Mutating a minibinder against a Bet v I/Major latex protein domain from Jaapia argillacea

The target is a Bet v I/Major latex protein domain-containing protein from the fungus Jaapia argillacea MUCL 33604, and the sequence used may be a single domain of it.

Target sequence: MVNYAVSATRVIPSHVTKAQAWSALKDSARNPVGFGGITECTILSESENGTELVRKLVRMGKEYTQVVTLFEPTWYKAKSQDPNSEVTIILSSDKEGVNYITFTFHWIHPDVKAGSEQDKQMAAQYEGIVNNAVESAVQSMDGRNKV

Starting minibinder, 94 residues: SERKLTREEAREEFRRELKNAAKFYKAFAENGGSSAFFSGAPLTKEEILIAFAKFLAVFAKRFKARLKDASDDSKELVDNLAYDAAYDFARYLR

Here is the predicted structure of the unmutated complex.
Amino acid sequence: MVNYAVSATRVIPSHVTKAQAWSALKDSARNPVGFGGITECTILSESENGTELVRKLVRMGKEYTQVVTLFEPTWYKAKSQDPNSEVTIILSSDKEGVNYITFTFHWIHPDVKAGSEQDKQMAAQYEGIVNNAVESAVQSMDGRNKV
Amino acid sequence: SERKLTREEAREEFRRELKNAAKFYKAFAENGGSSAFFSGAPLTKEEILIAFAKFLAVFAKRFKARLKDASDDSKELVDNLAYDAAYDFARYLR
Repeated sequence: MVNYAVSATRVIPSHVTKAQAWSALKDSARNPVGFGGITECTILSESENGTELVRKLVRMGKEYTQVVTLFEPTWYKAKSQDPNSEVTIILSSDKEGVNYITFTFHWIHPDVKAGSEQDKQMAAQYEGIVNNAVESAVQSMDGRNKV
Repeated sequence: SERKLTREEAREEFRRELKNAAKFYKAFAENGGSSAFFSGAPLTKEEILIAFAKFLAVFAKRFKARLKDASDDSKELVDNLAYDAAYDFARYLR
């Protein structure tokens, strides 16, 4: 059994406000098609104030279900039981007012042997995935908010 | 939710999104076809290519629906960009 926990951070372009970045994340919760190989998304349920939803995704031909929790205006969480995984996306600012977006991924693989070749390959894969995901999110935010 | 795009906006945004998708699928190929998102056997290069092609077909269809100008020329632009991305990815896999 191996746990993979990875994170990556990018600067949000200065013309994209934190509110605009949050709006993009909120939209992706309901319509993630085009990110991470997702080809279908169905909203199974949604809380009355829209802060929690259950969605079914198809990624590379396989279905799984996530509970998405939105803690407006900074914290996006998507959790799945099968596979046992959690994605957290955080918007933050530094003292100079520069905005940042951080993706974190945590996966548990009960059938992967620690130190195996599969373990090494998956660790490298998760590093690539988290970096590509945060970069894609920044590029999407940039494209949505061009003047 | 989805804003409409001019032809030039479509070229720029779709090309960018295709590059991001290709990077995602390349990660699987470069790590021996192991899937961080699935349990089970690693995907072969052919399976990764097929999955990418299926994704591009869905993505192109959705992107064409966002075109402000729904002309045949604008739709063909989107289809050609998707075809080029699939072709380049197939060459990458060799």

The target's site spans a helical stretch from Q118 to R144, a glycine-rich loop from N31 to G37, a loop containing M60, and nearby strand residues such as T39, R59 and W107. All structures and effects on binding here are predictions, and none is a measurement. Each variant is built on, and compared with, the best design so far, called the incumbent. Mutations always refer to the binder.

1. L43E in a loop, with F55G in helix 2, ranks worse than the starting design. Neither sequence has a reliable placement on the target, so there are no contacts to explain the difference. The start remains the incumbent.

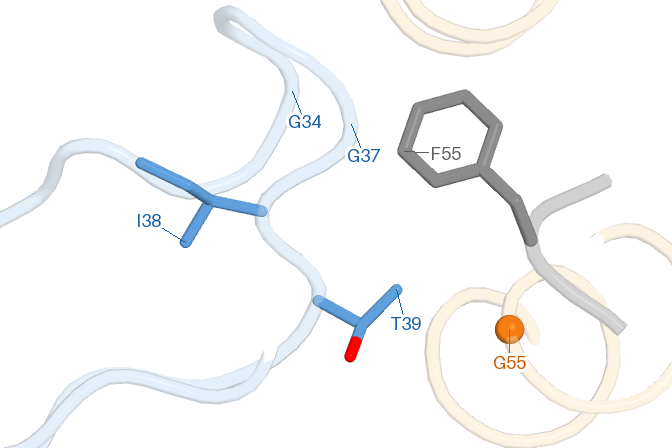
F55G near target G34, G37, I38 and T39, with the old side chain in gray, the new one in orange and target residues in blue. Each close-up shows one of several predicted models, with close polar atoms joined by dashes; a bond that most other predictions lack is treated as absent in the text.

2. A27I in helix 1, with the loop mutation G33Y, is expected to enhance affinity greatly. A definite pose appears, with binder I27 against target Q125, G128 and I129. Binder Y33 rests on target Q118 and Q121, and its backbone hydrogen-bonds to Q125. Both larger side chains plausibly help cover the target helix, though their contributions cannot be separated. Both are carried forward.

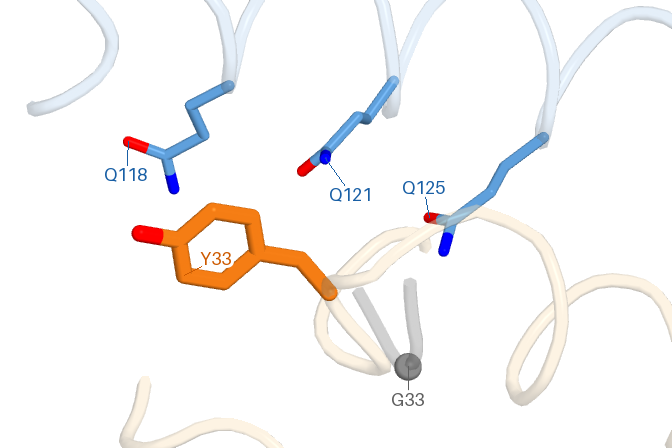
G33Y with target Q118, Q121 and Q125.

3. With Y33Q and S34D in the loop and F55H in helix 2, predicted affinity falls. Binder Q33 only grazes target Q121, giving up the tyrosine's packing and backbone hydrogen bond. Binder D34 is as peripheral as the serine was, and H55 still covers target G34, G37 and T39. Binder L43 also leaves target M60. Losing the tyrosine is a plausible cause, but it is not isolated. The incumbent stays.

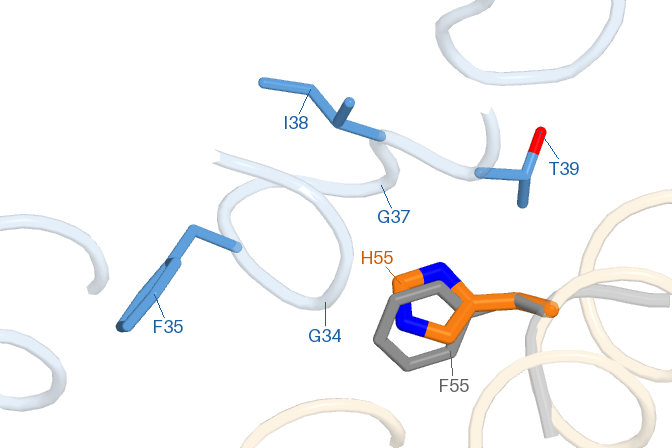
F55H beside target G34, F35, G37, I38 and T39.

4. Y25V in helix 1, plus I48G and A51G in helix 2, ranks far worse, and the binder can no longer be placed reliably. In the incumbent, Y25 lies on target G37 and M60, A51 also meets M60, and I48 has no consistent target partner. The mutations may strip the cover from the methionine, and the glycines may also destabilize helix 2. None is kept.

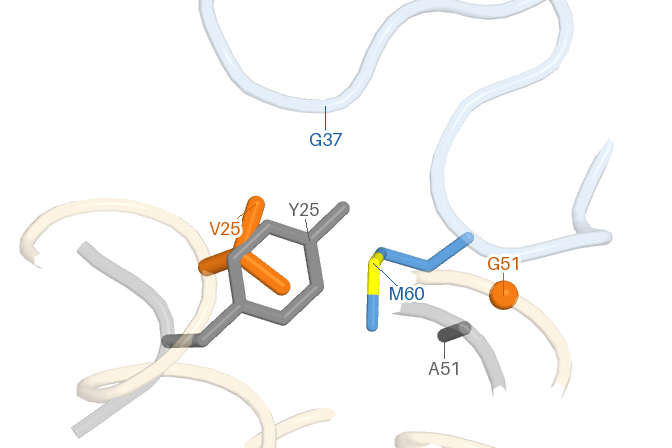
Y25V and A51G near target G37 and M60.

5. R16G and I27W, both in helix 1, are expected to reduce affinity sharply. Again no dependable pose remains. Binder R16 had rested on target Q139, near the like-charged K146, while I27 fitted against target Q125, G128 and I129. Tryptophan may be too bulky for that spot, or glycine may weaken the helix. The variant is dropped.

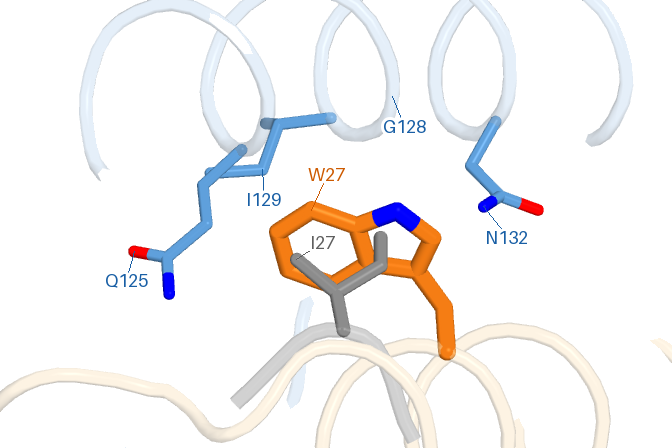
I27W with target Q125, G128, I129 and N132.

6. Y25A in helix 1, with N31Q and F37Q in the loop, ranks worse. The pose shifts. Binder F37 had nestled among target R59, W107, Y126 and I129, whereas Q37 lies on target P83 and hydrogen-bonds to the backbone of I108. Binder Q31 moves from the edge of target Q121 to H109, and A25 keeps target M60 but loses G37. New hydrogen bonds from binder S39 to target D82 do not compensate. A polar amide probably suits the largely hydrophobic pocket poorly, though the other mutations may contribute. The incumbent is unchanged.

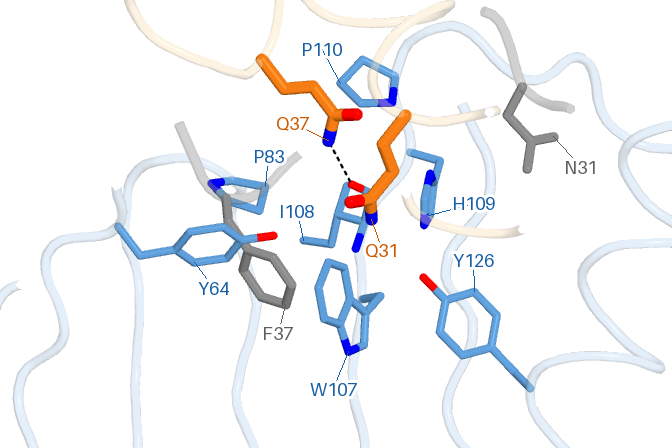
F37Q and N31Q, with the old binder laid onto the new pose, near target Y64, P83, W107, I108, H109 and Y126.

7. With F59I alone, in helix 2, predicted affinity rises. The phenylalanine sat against target G34, which the isoleucine only brushes. Elsewhere, the backbone of binder A36 gains a hydrogen bond to target Q125 and binder F55 reaches target I38, while the links from binder R3 to target K146 and binder N20 to target S136 disappear. The smaller side chain may let its neighbors settle better, since its own contact does not explain the gain. F59I joins the incumbent.

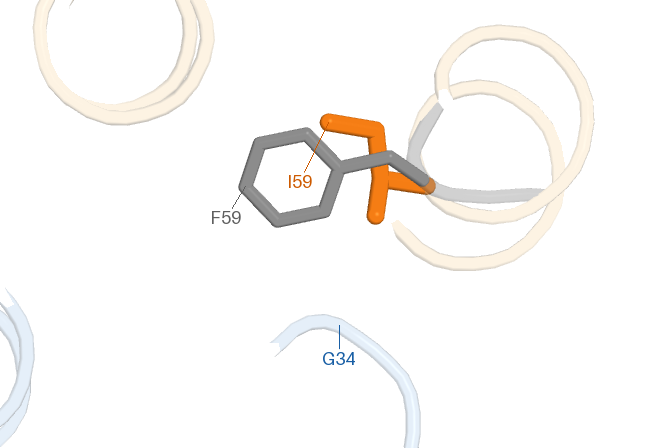
F59I next to target G34.

8. F24I, in helix 1, is expected to reduce affinity. Binder F24 spans target G36, G37, M60, I129 and N132, but isoleucine reaches only I129 and N132. The binder's loop also rearranges, with A36 trading backbone hydrogen bonds to target Q125 and Y126 for one to H109. The ring appears to bridge the target's loops and helix in a way that a shorter, branched side chain cannot. F24 is retained.

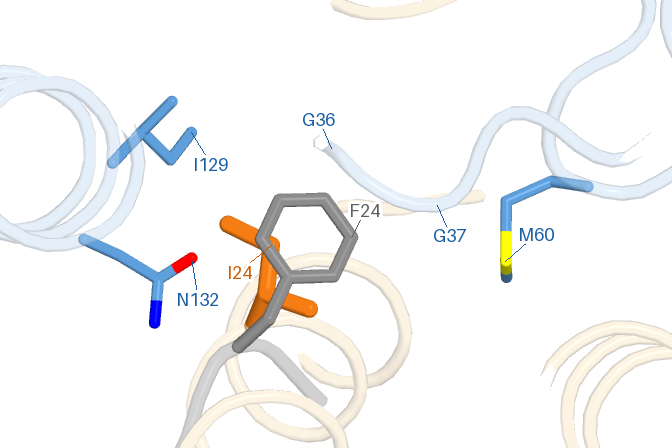
F24I among target G36, G37, M60, I129 and N132.

9. For I27V in helix 1 with F55L in helix 2, predicted affinity falls steeply. Binder V27 gains a backbone hydrogen bond to target Q125 but no longer covers G128, and L55 keeps target G34, G37 and T39 but loses I38. Binder F24 also slips off target I129, and A36 loses its hydrogen bond to target Q125. Shrinking both side chains may loosen the fit, although neither can be blamed alone. Both are discarded.

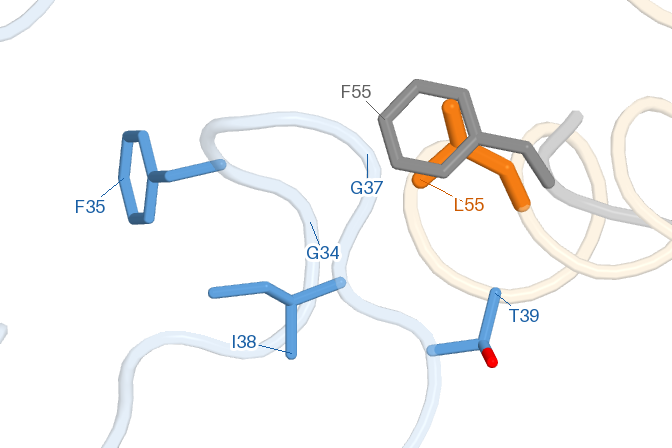
F55L beside target G34, F35, G37, I38 and T39.

10. R16D, in helix 1, leaves predicted affinity about the same. It removes a positive charge near target K146, but the aspartate forms no salt bridge and only skims target Q139. Binder N20 switches its hydrogen bonding from target Q139 to N132 and S136. Charge at position 16 seems to matter little, which points toward the tryptophan or the helix-weakening glycine as the problem in variant 5. The incumbent keeps R16.

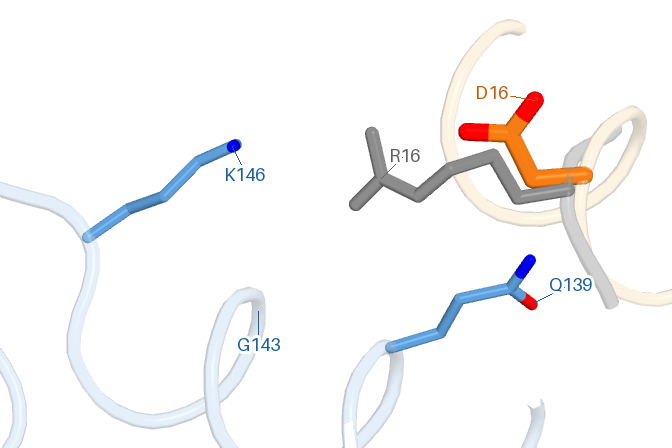
R16D near target Q139, G143 and K146.

11. N20L in helix 1, with A51F and F55Q in helix 2, ranks better. Binder L20 gives up a hydrogen bond to target Q139, keeps its backbone bond to N132 and lies along E135, S136 and Q139. Binder F51 extends the alanine's contact with target M60 to G61. Binder Q55 covers less than the ring did but hydrogen-bonds to the backbone of target G34 and G37. Glycines leave their backbone accessible, which plausibly suits an amide. The credit belongs to the set, and all are carried forward.

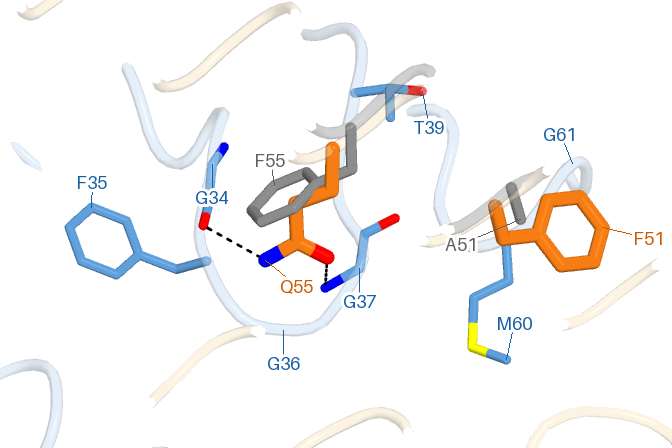
F55Q and A51F with target G34, F35, G36, G37, T39, M60 and G61.

12. E17R in helix 1, with S39G in the loop, is expected to enhance affinity. Binder E17 had only fleeting contact with target G34, F35 and Q139. The arginine hydrogen-bonds to the backbone of target G34, while its own backbone bonds to Q139. Binder G39 makes a backbone hydrogen bond to target Q118, where the serine had no lasting partner. Binder Q55 and R62 add bonds to the backbone of target I38 and N31, respectively. Arginine's reach and glycine's flexibility may both help, and both enter the incumbent.

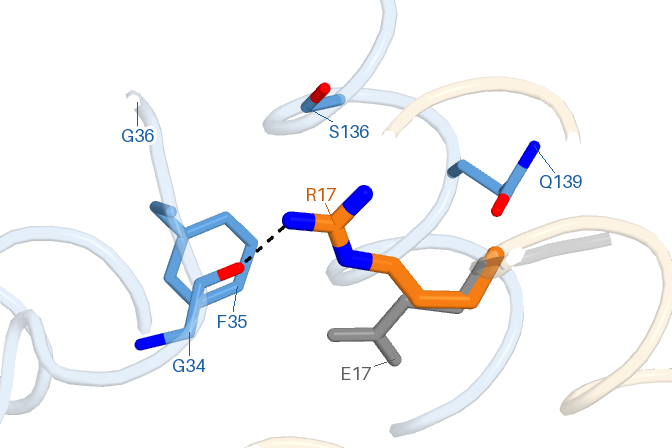
E17R with target G34, F35, G36, S136 and Q139.

13. R3E near the N-terminus, Y25H in helix 1 and N31L in the loop together rank worse. Binder E3 loses the arginine's hydrogen bond to the backbone of target G143, although binder E2 gains a salt bridge with target R144. Binder H25 still meets target M60. Binder L31 lies on target A124 and Q125 but lacks the backbone bond to Q125, and binder A36 and G39 lose theirs to target Q125 and Q118. The weakened loop network may outweigh the salt bridge. The incumbent stands.

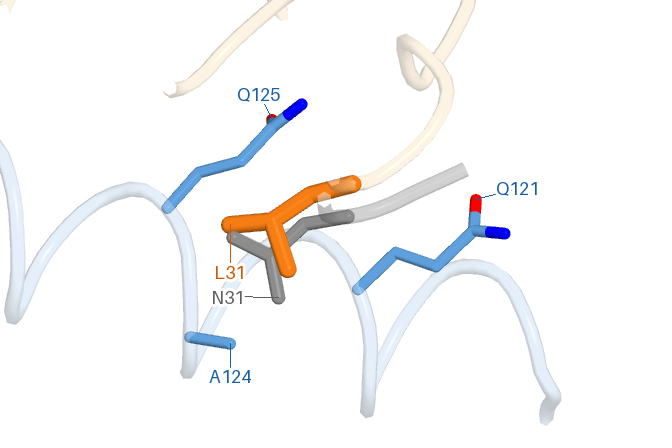
N31L beside target Q121, A124 and Q125.

14. With Y25W and I27V in helix 1 and S35A in the loop, predicted affinity drops sharply. Binder W25 stays on target M60, V27 loses target I129, and A35 loses the serine's faint contacts. Hydrogen bonds from binder A36 to target Q125, binder G39 to target Q118 and binder Q55 to target G37 also vanish. Both variants containing I27V fare much worse, suggesting that valine is too short, but it is never tested alone. Nothing is kept.

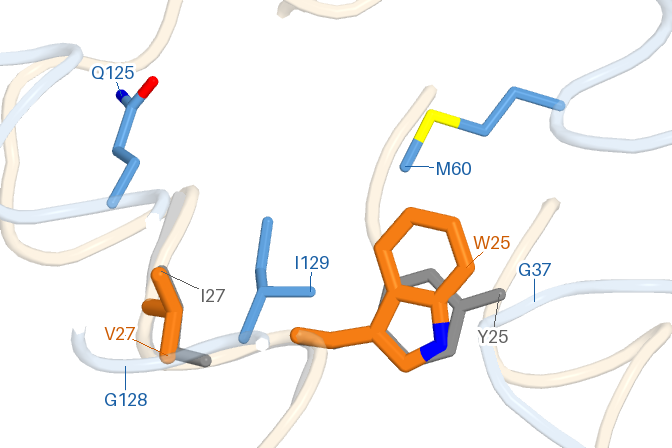
I27V and Y25W with target G37, M60, Q125, G128 and I129.

15. F37L and G40L in the loop, with R62Q in helix 2, rank far worse. The model no longer settles on a pose. In the incumbent, F37 sits among target R59, M60, W107, Y126 and I129, G40 grazes target Q118 and M122, and R62 hydrogen-bonds to the backbone of target N31 and V33. A less filled pocket, a crowded loop or the shorter reach of glutamine could each contribute. The variant is set aside.

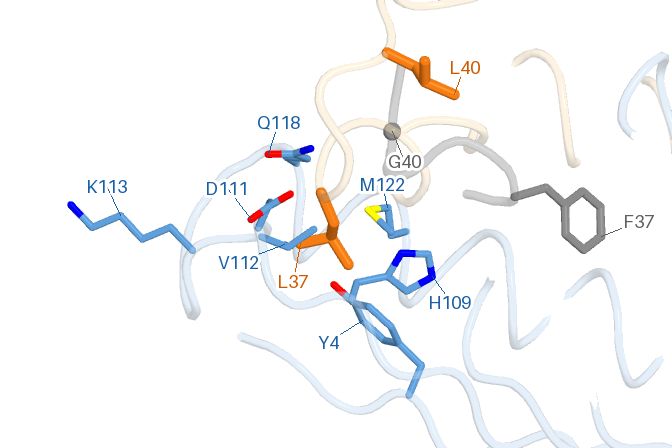
F37L and G40L, with the variant laid onto the earlier design's pose, near target Y4, H109, D111, V112, K113, Q118 and M122.

16. F37L by itself is expected to reduce affinity. The leucine abandons the phenylalanine's pocket for target Y64, which it touches and hydrogen-bonds through its backbone. Binder S34 and A36 lose backbone bonds to target Q125, and A36 comes off target Y126. The aromatic ring thus appears to anchor the loop. A pose survives, so the collapse in variant 15 probably also involved G40L, R62Q or both. F37 is retained.

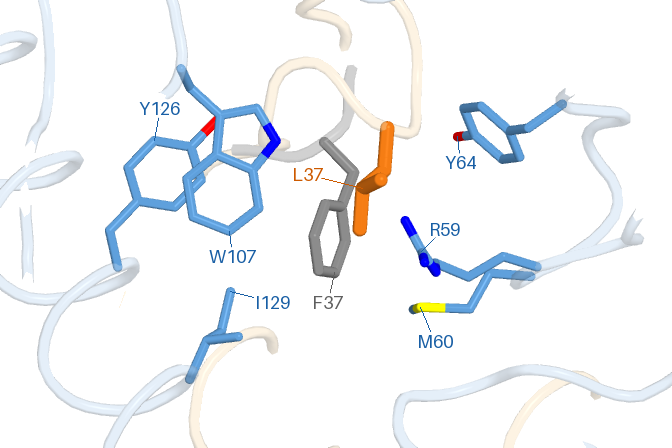
F37L with target R59, M60, Y64, W107, Y126 and I129.

The best design overall is variant 12, carrying E17R, N20L, A27I, G33Y, S39G, A51F, F55Q and F59I. It ranks far better than the start and has a confidently predicted interface.

Final sequence: SERKLTREEAREEFRRRLKLAAKFYKIFAENGYSSAFFGGAPLTKEEILIFFAKQLAVIAKRFKARLKDASDDSKELVDNLAYDAAYDFARYLR

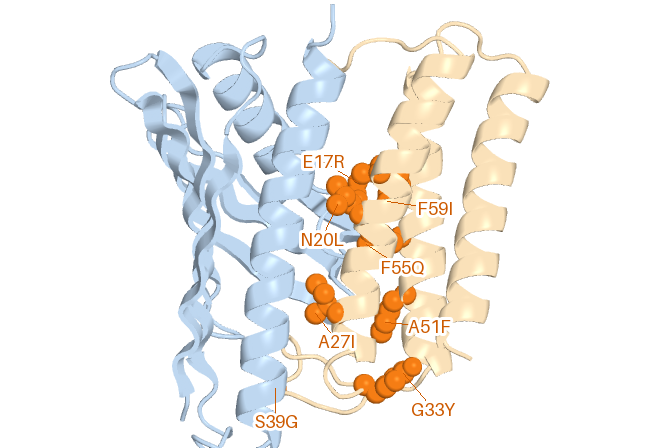
The final complex, with the target in pale blue, the binder in pale orange and side chains that differ from the start as orange spheres.

Against this target, the predictions favor a hydrophobic center around target M60 and I129. The clearest preferences are phenylalanine at binder position 24, bridging the target's loops and helix, and at 37, beside target W107 and Y126. Isoleucine also outperforms phenylalanine at binder position 59. On evidence from combined mutations, the predictions favor binder I27 and L20 along the target helix and F51 over target M60, which binder Y25, F28 and F38 also cover.

Around that center, they favor hydrogen-bonding side chains, as in binder R17, Q55 and R62, facing the exposed backbone of target N31 to I38. They also favor a binder loop whose small residues, S34, A36 and G39, bring backbone close to target Q125, Y126 and Q118. They disfavor aliphatic replacements for F24 or F37 and, less certainly, valine or tryptophan at 27, new glycines in the helices and mutations that disturb the loop's hydrogen bonds. Reversing the charge at binder position 16 brings no predicted benefit.